# Mutational analysis of a minibinder against a Streptomyces RiboL-PSP-HEPN domain-containing protein

The target was a RiboL-PSP-HEPN domain-containing protein from Streptomyces.

Target sequence, possibly a single domain of the protein: MGTERKDFNYLTTSGESCLASLSRLYMISGESTVNPEWILVDAVTAVEVHVDRTIESLVADSGISSIPIGRAFLSRYAEDMSRTWDARYQWLADGFGVKVGIEKIRQDFQVLVECRNAIVHGSGHLTRRQQSGLGKFIQLRKQLKSVLDVGVHGTVIVFSRDSAQFSLRVASSFVHGFDRTVLESSHQQGSQV

Starting sequence of the 63-residue minibinder: MKRIERKIERLYAKVQKYATKIIYLMAKGDPKSKKEIKRLQKKSRKVLKKLDKAREEKRRLEQ

Structure prediction before any mutation:
């Protein structure tokens, strides 16, 4: 790695592993035979794995699993922590004080998640939920174009030559911002002593 | 045959190094980092073209 490590001291081992996966996807995305939609889907998956591992670490560090009532709560609510991105954000903020902000990075990453949902759950079309409100549909279409250079023709999403690399930029920026936020949250707890 | 395989390995490693630098620089938002990312992307595209050409040459030699 040719980058100064002190510039990225906020990255966890899980975050570095995620960025390594994104780097491999970035290298592959330059090859002419690769399906760019697959690159986007795998990038979102890599970030989800990293965030879920981070939540698991925060749960473990809380000590909640060392008492019976805590284990009972985990057995009933653990899946909720990773069911949706809204759940991830809510548990991070309310359960662990990790406020992943309403920054452009989070907004751009949510556009990436919506695109993944159209690919996986809409078979390459915007889903019924993504089309259900005219204002939201128009906003999503604008965001797909501005953030990822992804067009919507009727309801069909259409990738440009650059869309996969824009997706990887958004995912990478999110991982950096996420790990920074987690680190900063732990320092605020310690610094108030 | 061994020479072309060694060339492919060097080119692959170079593209991988560029990709890693780009992914890490994306955290910095300043104009200097954005300019550096564009430089690395241009260099990466040139190396990828050479890699594709070398892989084609290897396939022809294996026929």

All structures and outcomes described here were predicted computationally, and none was measured experimentally.

## T to K at position 20

Mutating T to K at binder position 20 gave a variant that ranked worse than the starting design, which remained the parent sequence. T20, in helix 1, had only grazed target S23, and with lysine the binder could not be placed reliably. A long, charged side chain may be hard to accommodate so near the target.

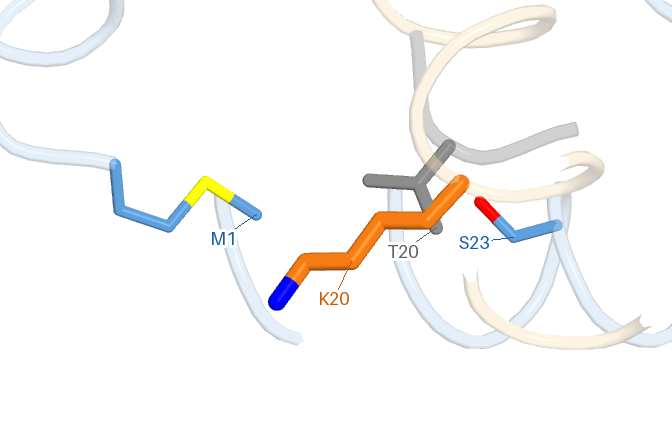
T to K at position 20 near target M1 and S23, with the old side chain in gray, the new one in orange and target residues in blue. In every panel, a dashed line is a polar contact in that particular model; the text counts only contacts that most of the models share.

## M to V at position 26

The change from M to V at position 26 was predicted to diminish binding and was not kept. In helix 1, M26 had rested against target R169 and S172, whereas the variant had no dependable binding mode. Valine probably lacks methionine's reach, and its β-branching is less suited to a helix.

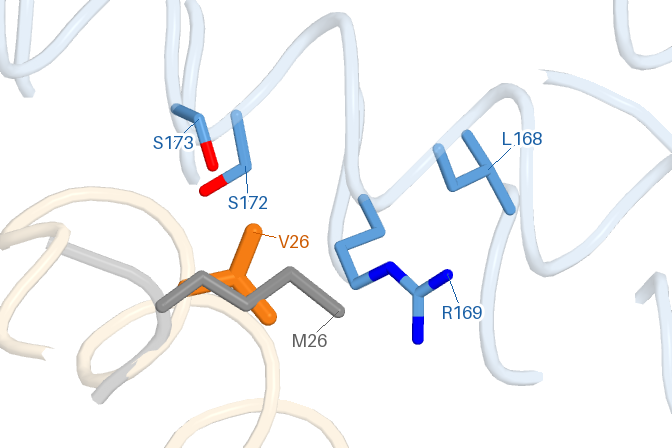
M to V at position 26, overlaid on the parent's pose, with target L168, R169, S172 and S173.

## A to D at position 19

With A to D at position 19, the design was less likely to bind, by the model, and alanine was retained. This helix 1 residue had sat against target Y26 and M27. The aspartate variant's placement was uncertain, plausibly because burying a carboxylate against aromatic and nonpolar side chains is costly.

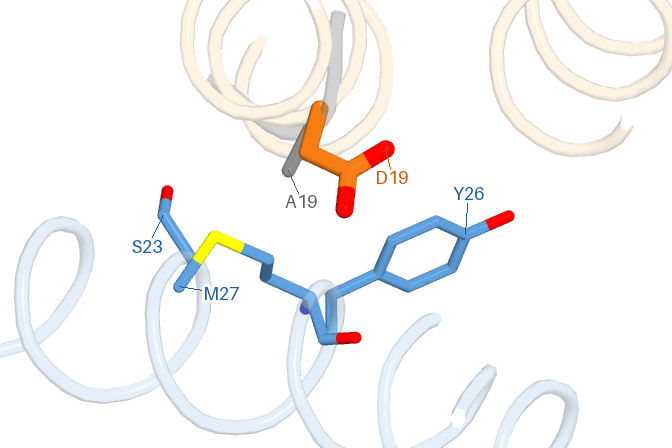
A to D at position 19, overlaid on the parent's pose, with target S23, Y26 and M27.

## L to H at position 48

The variant carrying L to H at position 48 ranked better and became the parent sequence. From helix 2, leucine and histidine both lay against target G30, so the contacts did not explain the gain. A flat, polar ring might suit the backbone left accessible around a glycine.

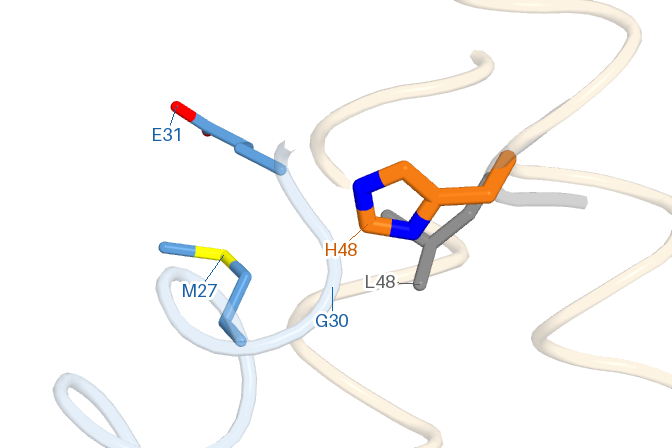
L to H at position 48, with target M27, G30 and E31.

## H to W at position 48

A further mutation, H to W at position 48, ranked far worse, so histidine stayed. H48 had contacted target G30, but no convincing complex emerged with tryptophan. As both leucine and histidine were accommodated, the indole ring may simply have been too large.

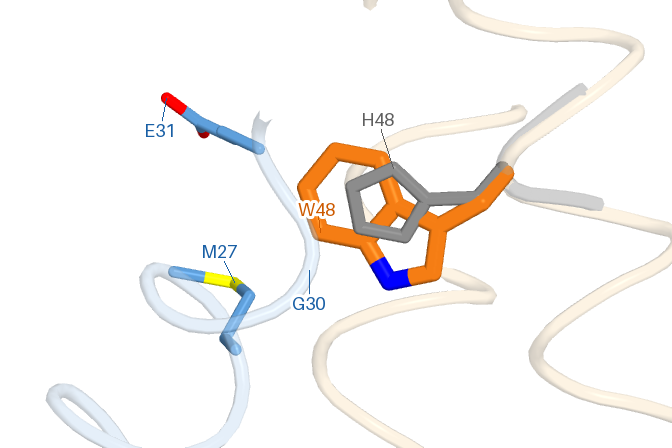
H to W at position 48, overlaid on the parent's pose, with target M27, G30 and E31.

## M to L at position 26

The M to L mutation at position 26 underperformed severely in silico and was discarded. M26 had leaned on target R169 and formed a backbone hydrogen bond with target S173, while the leucine variant could not be positioned with confidence. Taken with the valine result, this suggested that the site needs methionine's flexible, unbranched shape as well as its hydrophobicity.

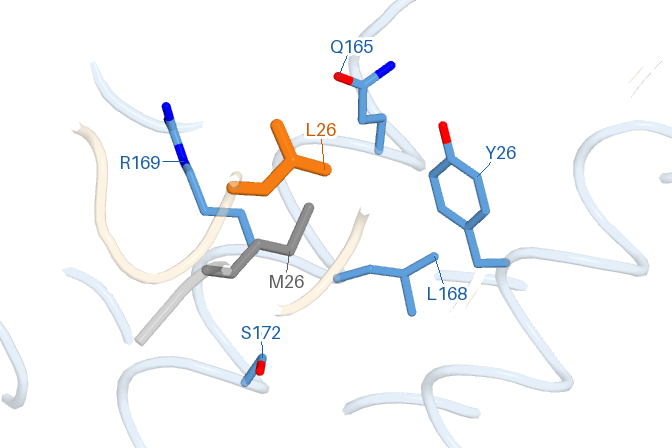
M to L at position 26, with target Y26, Q165, L168, R169 and S172.

## K to E at position 34

Changing K to E at position 34 was predicted to boost binding greatly, and this variant became the parent sequence. K34, in helix 2, had no stable partner on the target, whereas E34 formed a salt bridge with target R169. The charge reversal probably replaced a repulsion with an attraction.

Elsewhere, binder A27 exchanged its packing against target H176 for target L19 and S172. Binder Q41 gained a hydrogen bond to target Q165, and binder I23 lost its backbone hydrogen bond to target S172.

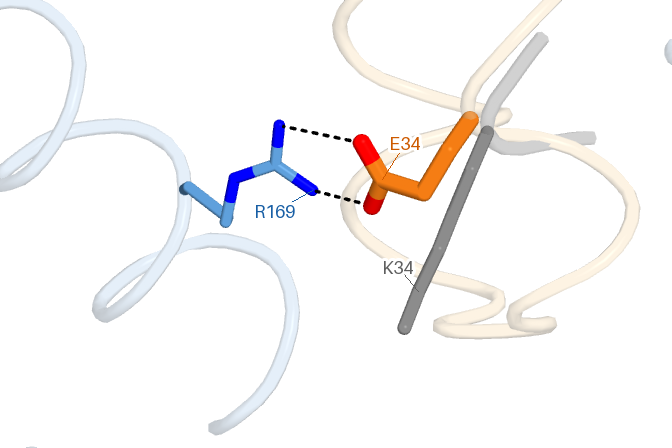
K to E at position 34, with target R169.

## Y to L at position 24 and K to P at position 28

Combining Y to L at position 24 with K to P at position 28 gave a design predicted to bind far worse, and neither mutation was kept. In helix 1, Y24 had covered target E4, F8 and L19, and K28 had also met target F8. In the variant, L24 made a backbone hydrogen bond to target H176, P28 lay against target I105, and neighboring contacts were rearranged. Proline may have distorted the helix, although neither mutation was tested alone.

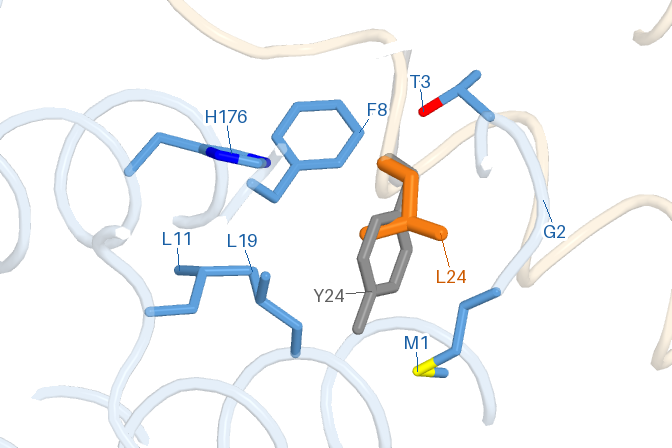
Y to L at position 24, with target residues including F8, L11, L19 and H176.

## A to L at position 19

The variant with A to L at position 19 ranked far worse and was set aside. Where A19 had fitted against target Y26 and M27, the leucine met target D42 and T45 in a different binding mode. The original site apparently lacked room for a larger residue, even a hydrophobic one.

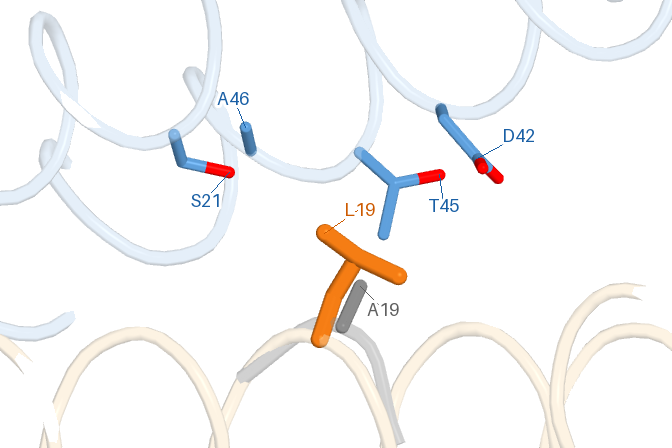
A to L at position 19, with the parent overlaid on the variant's pose, beside target S21, D42, T45 and A46.

## R to A at position 39

Mutating R to A at position 39 left the ranking essentially unchanged, and the parent sequence stood. Neither residue at this helix 2 position engaged the target consistently. The hydrogen bond from binder Q41 to target Q165 disappeared, which suggested that it contributed little.

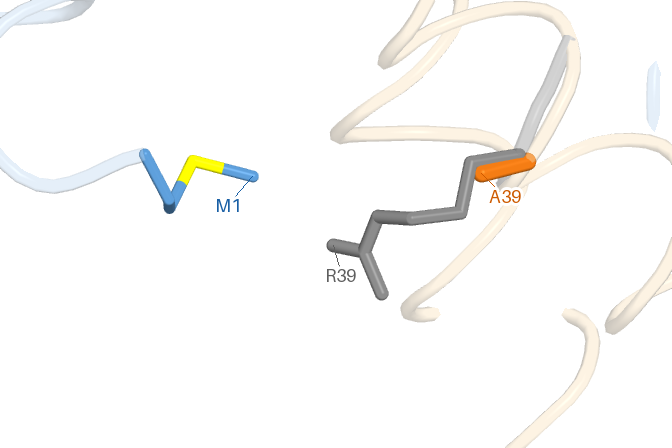
R to A at position 39, with target M1.

## I to L at position 22

By the model, I to L at position 22 made binding far less likely, so isoleucine was retained. I22, in helix 1, had pressed against target Y26, and the variant had no well-defined placement. Because the two residues are isomers, the fit against the aromatic ring probably depended on where the side chain branches.

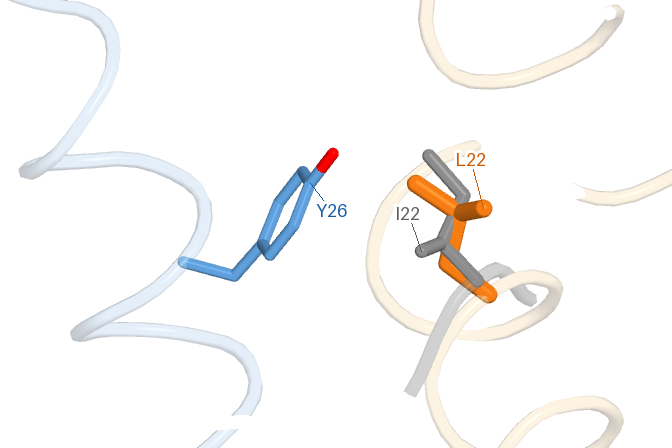
I to L at position 22, overlaid on the parent's pose, with target Y26.

## Y to E at position 12 and Y to L at position 24

Together, Y to E at position 12 and Y to L at position 24 ranked about level with the parent sequence and were not carried forward. In helix 1, Y12 had lain against target M27, which E12 only brushed. L24 gave up the tyrosine's contacts with target E4 and F8 and scarcely reached target L19, while binder K28 also lost target F8.

New contacts may have compensated, as binder Q16, M26 and A27 met target R24, Y26 and H176, respectively. The tolerance of L24 here pointed to proline as the likelier cause of the earlier double mutant's decline.

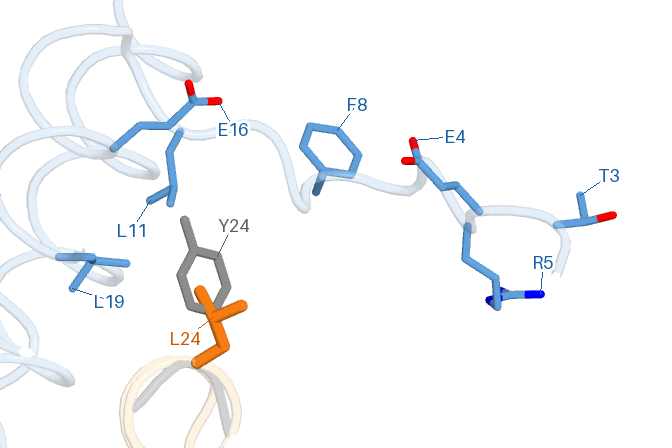
Y to L at position 24, with target residues including E4, F8, L11 and L19.

## V to A at position 15 and S to D at position 33

The variant with V to A at position 15 and S to D at position 33 outperformed the parent sequence in silico and replaced it. A15, in helix 1, preserved valine's contact with target M27, and neither serine nor aspartate at position 33, in helix 2, made a lasting target contact. Binder H48 gained packing against target M27, and binder Q41 lost its hydrogen bond to target Q165. Alanine may have allowed a closer fit, or aspartate may have added favorable charge beside binder E34, but their effects could not be separated.

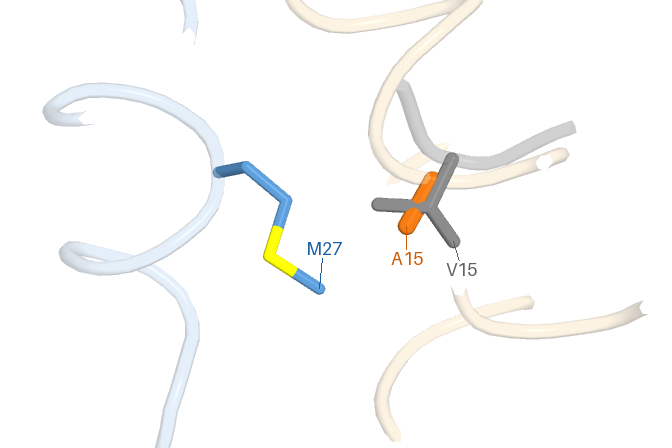
V to A at position 15, with target M27.

## I to L at position 22 and A to M at position 27

Pairing I to L at position 22 with A to M at position 27 was predicted to diminish binding sharply, and both were dropped. I22 had contacted target Y26, while A27, also in helix 1, had nestled against target L19 and S172 with a backbone hydrogen bond to target H176. The variant yielded no reliable complex. Since L22 alone had already ranked far worse, the effect of methionine remained unknown.

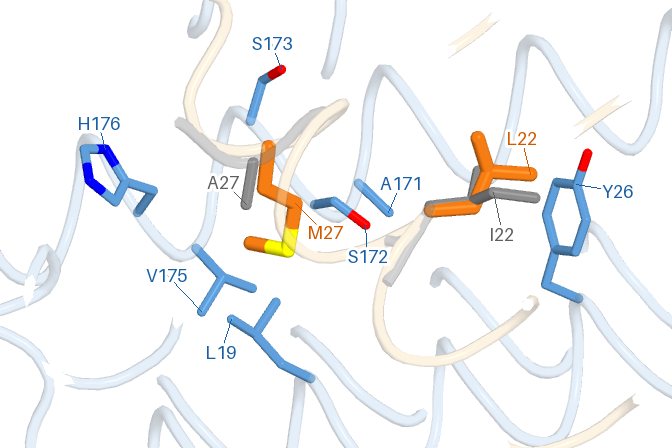
I to L at position 22 and A to M at position 27, overlaid on the parent's pose, with target residues including L19, Y26, S172 and H176.

## Y to W at position 24

With Y to W at position 24, the design was predicted to bind about as well as the parent sequence, which was retained. Tryptophan kept the tyrosine's contacts with target F8 and L19 and also reached target L11. This hydrophobic patch seemed to have room for a larger ring without rewarding it.

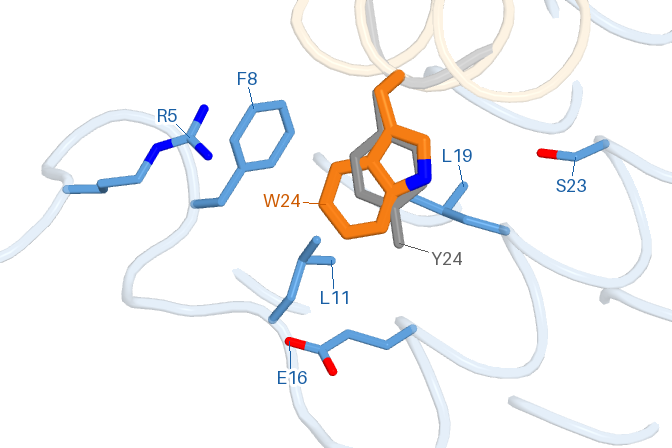
Y to W at position 24, with target residues including F8, L11 and L19.

## A to G at positions 19 and 27

The double mutation of A to G at positions 19 and 27 ranked worse, and both alanines stayed. G19 only skimmed target S23 and Y26, in place of alanine's packing against target Y26 and M27. G27 made a backbone hydrogen bond to target S172 but no longer packed against that residue or target L19, which binder Y24 also lost. Removing the methyl groups probably loosened the interface and destabilized helix 1, though neither position could be singled out.

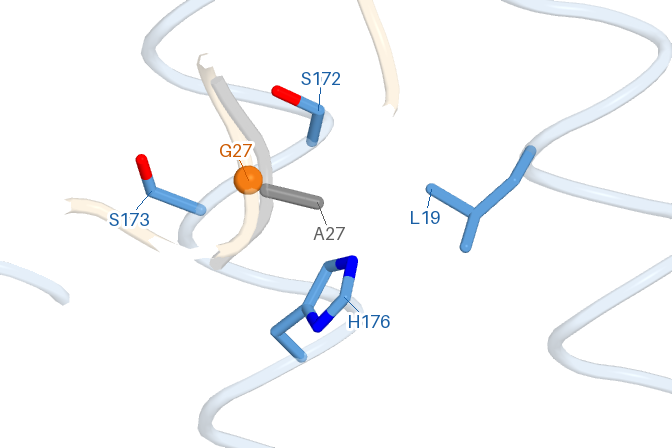
A to G at position 27, with target L19, S172, S173 and H176.

## A to Q at position 19

The A to Q mutation at position 19 underperformed by a wide margin in silico and was not adopted. The binder took up a different pose, in which position 19 left target Y26 and M27 for target D42 and T45, with hydrogen bonds to target S21 and the backbone of target D42. Aspartate, leucine and glutamine differ in chemistry but are all larger than alanine, so crowding at the original site was the simplest inference.

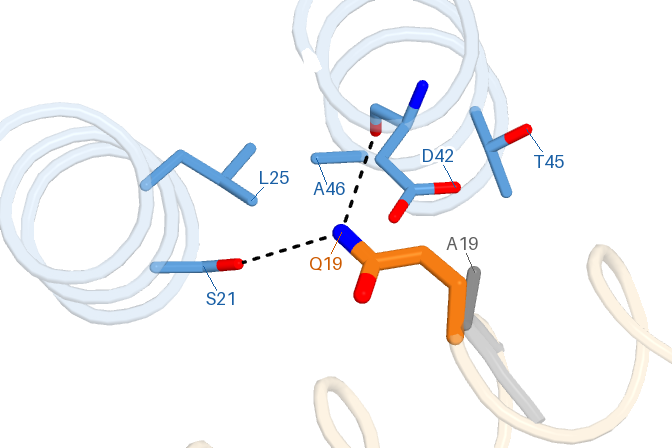
A to Q at position 19, with the parent overlaid on the variant's pose, beside target S21, L25, D42, T45 and A46.

## E to L at position 34

After mutation of E to L at position 34, the design was far less likely to bind, by the model, and glutamate was kept. Leucine could not form the salt bridge with target R169, and the binder's placement became uncertain. Glutamate thus outranked both a positive and a neutral residue, implying that the attraction itself mattered beyond the removal of lysine.

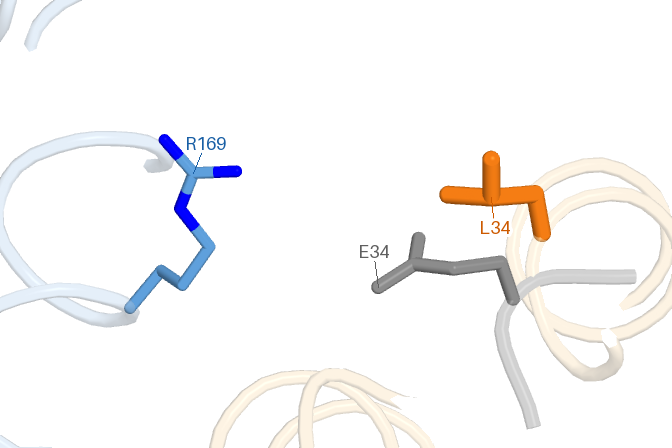
E to L at position 34, with target R169.

## The final design and the target's predicted preferences

The best design ranked far better than the start and had a confidently predicted interface. It carried V to A at position 15, S to D at position 33, K to E at position 34 and L to H at position 48.

Final sequence: MKRIERKIERLYAKAQKYATKIIYLMAKGDPKDEKEIKRLQKKSRKVHKKLDKAREEKRRLEQ

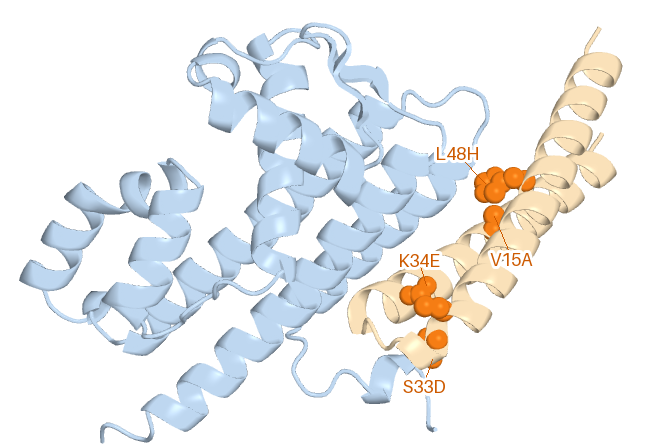
The whole final complex, with the target in pale blue, the binder in pale orange and side chains that differ from the start as orange spheres.

The predictions favored a closely fitted, largely nonpolar face on binder helix 1, with small A19 against target Y26 and M27, β-branched I22 against target Y26, and flexible M26 against target R169. Binder I23, which was never varied, covered target L19, L22, S23 and Y26. Alanine suited position 15, against target M27, and position 27, against target L19 and S172, although both were changed only in double mutants. Position 24, over target F8 and L19, was more permissive and accepted tyrosine or tryptophan.

On helix 2, the predictions favored glutamate at position 34 to pair with target R169. They also favored histidine at position 48, which in the final complex lay against target M27 and G30 and hydrogen-bonded to the backbone of target M27. Binder Q41 supplied a hydrogen bond to target Y26.

By the same predictions, a binder should avoid residues larger than alanine at position 19, lysine at 20, leucine at 22 or 34, branched replacements at 26 and tryptophan at 48. Proline at 28 and glycines at 19 and 27 also appeared unfavorable, on the weaker evidence of paired mutations.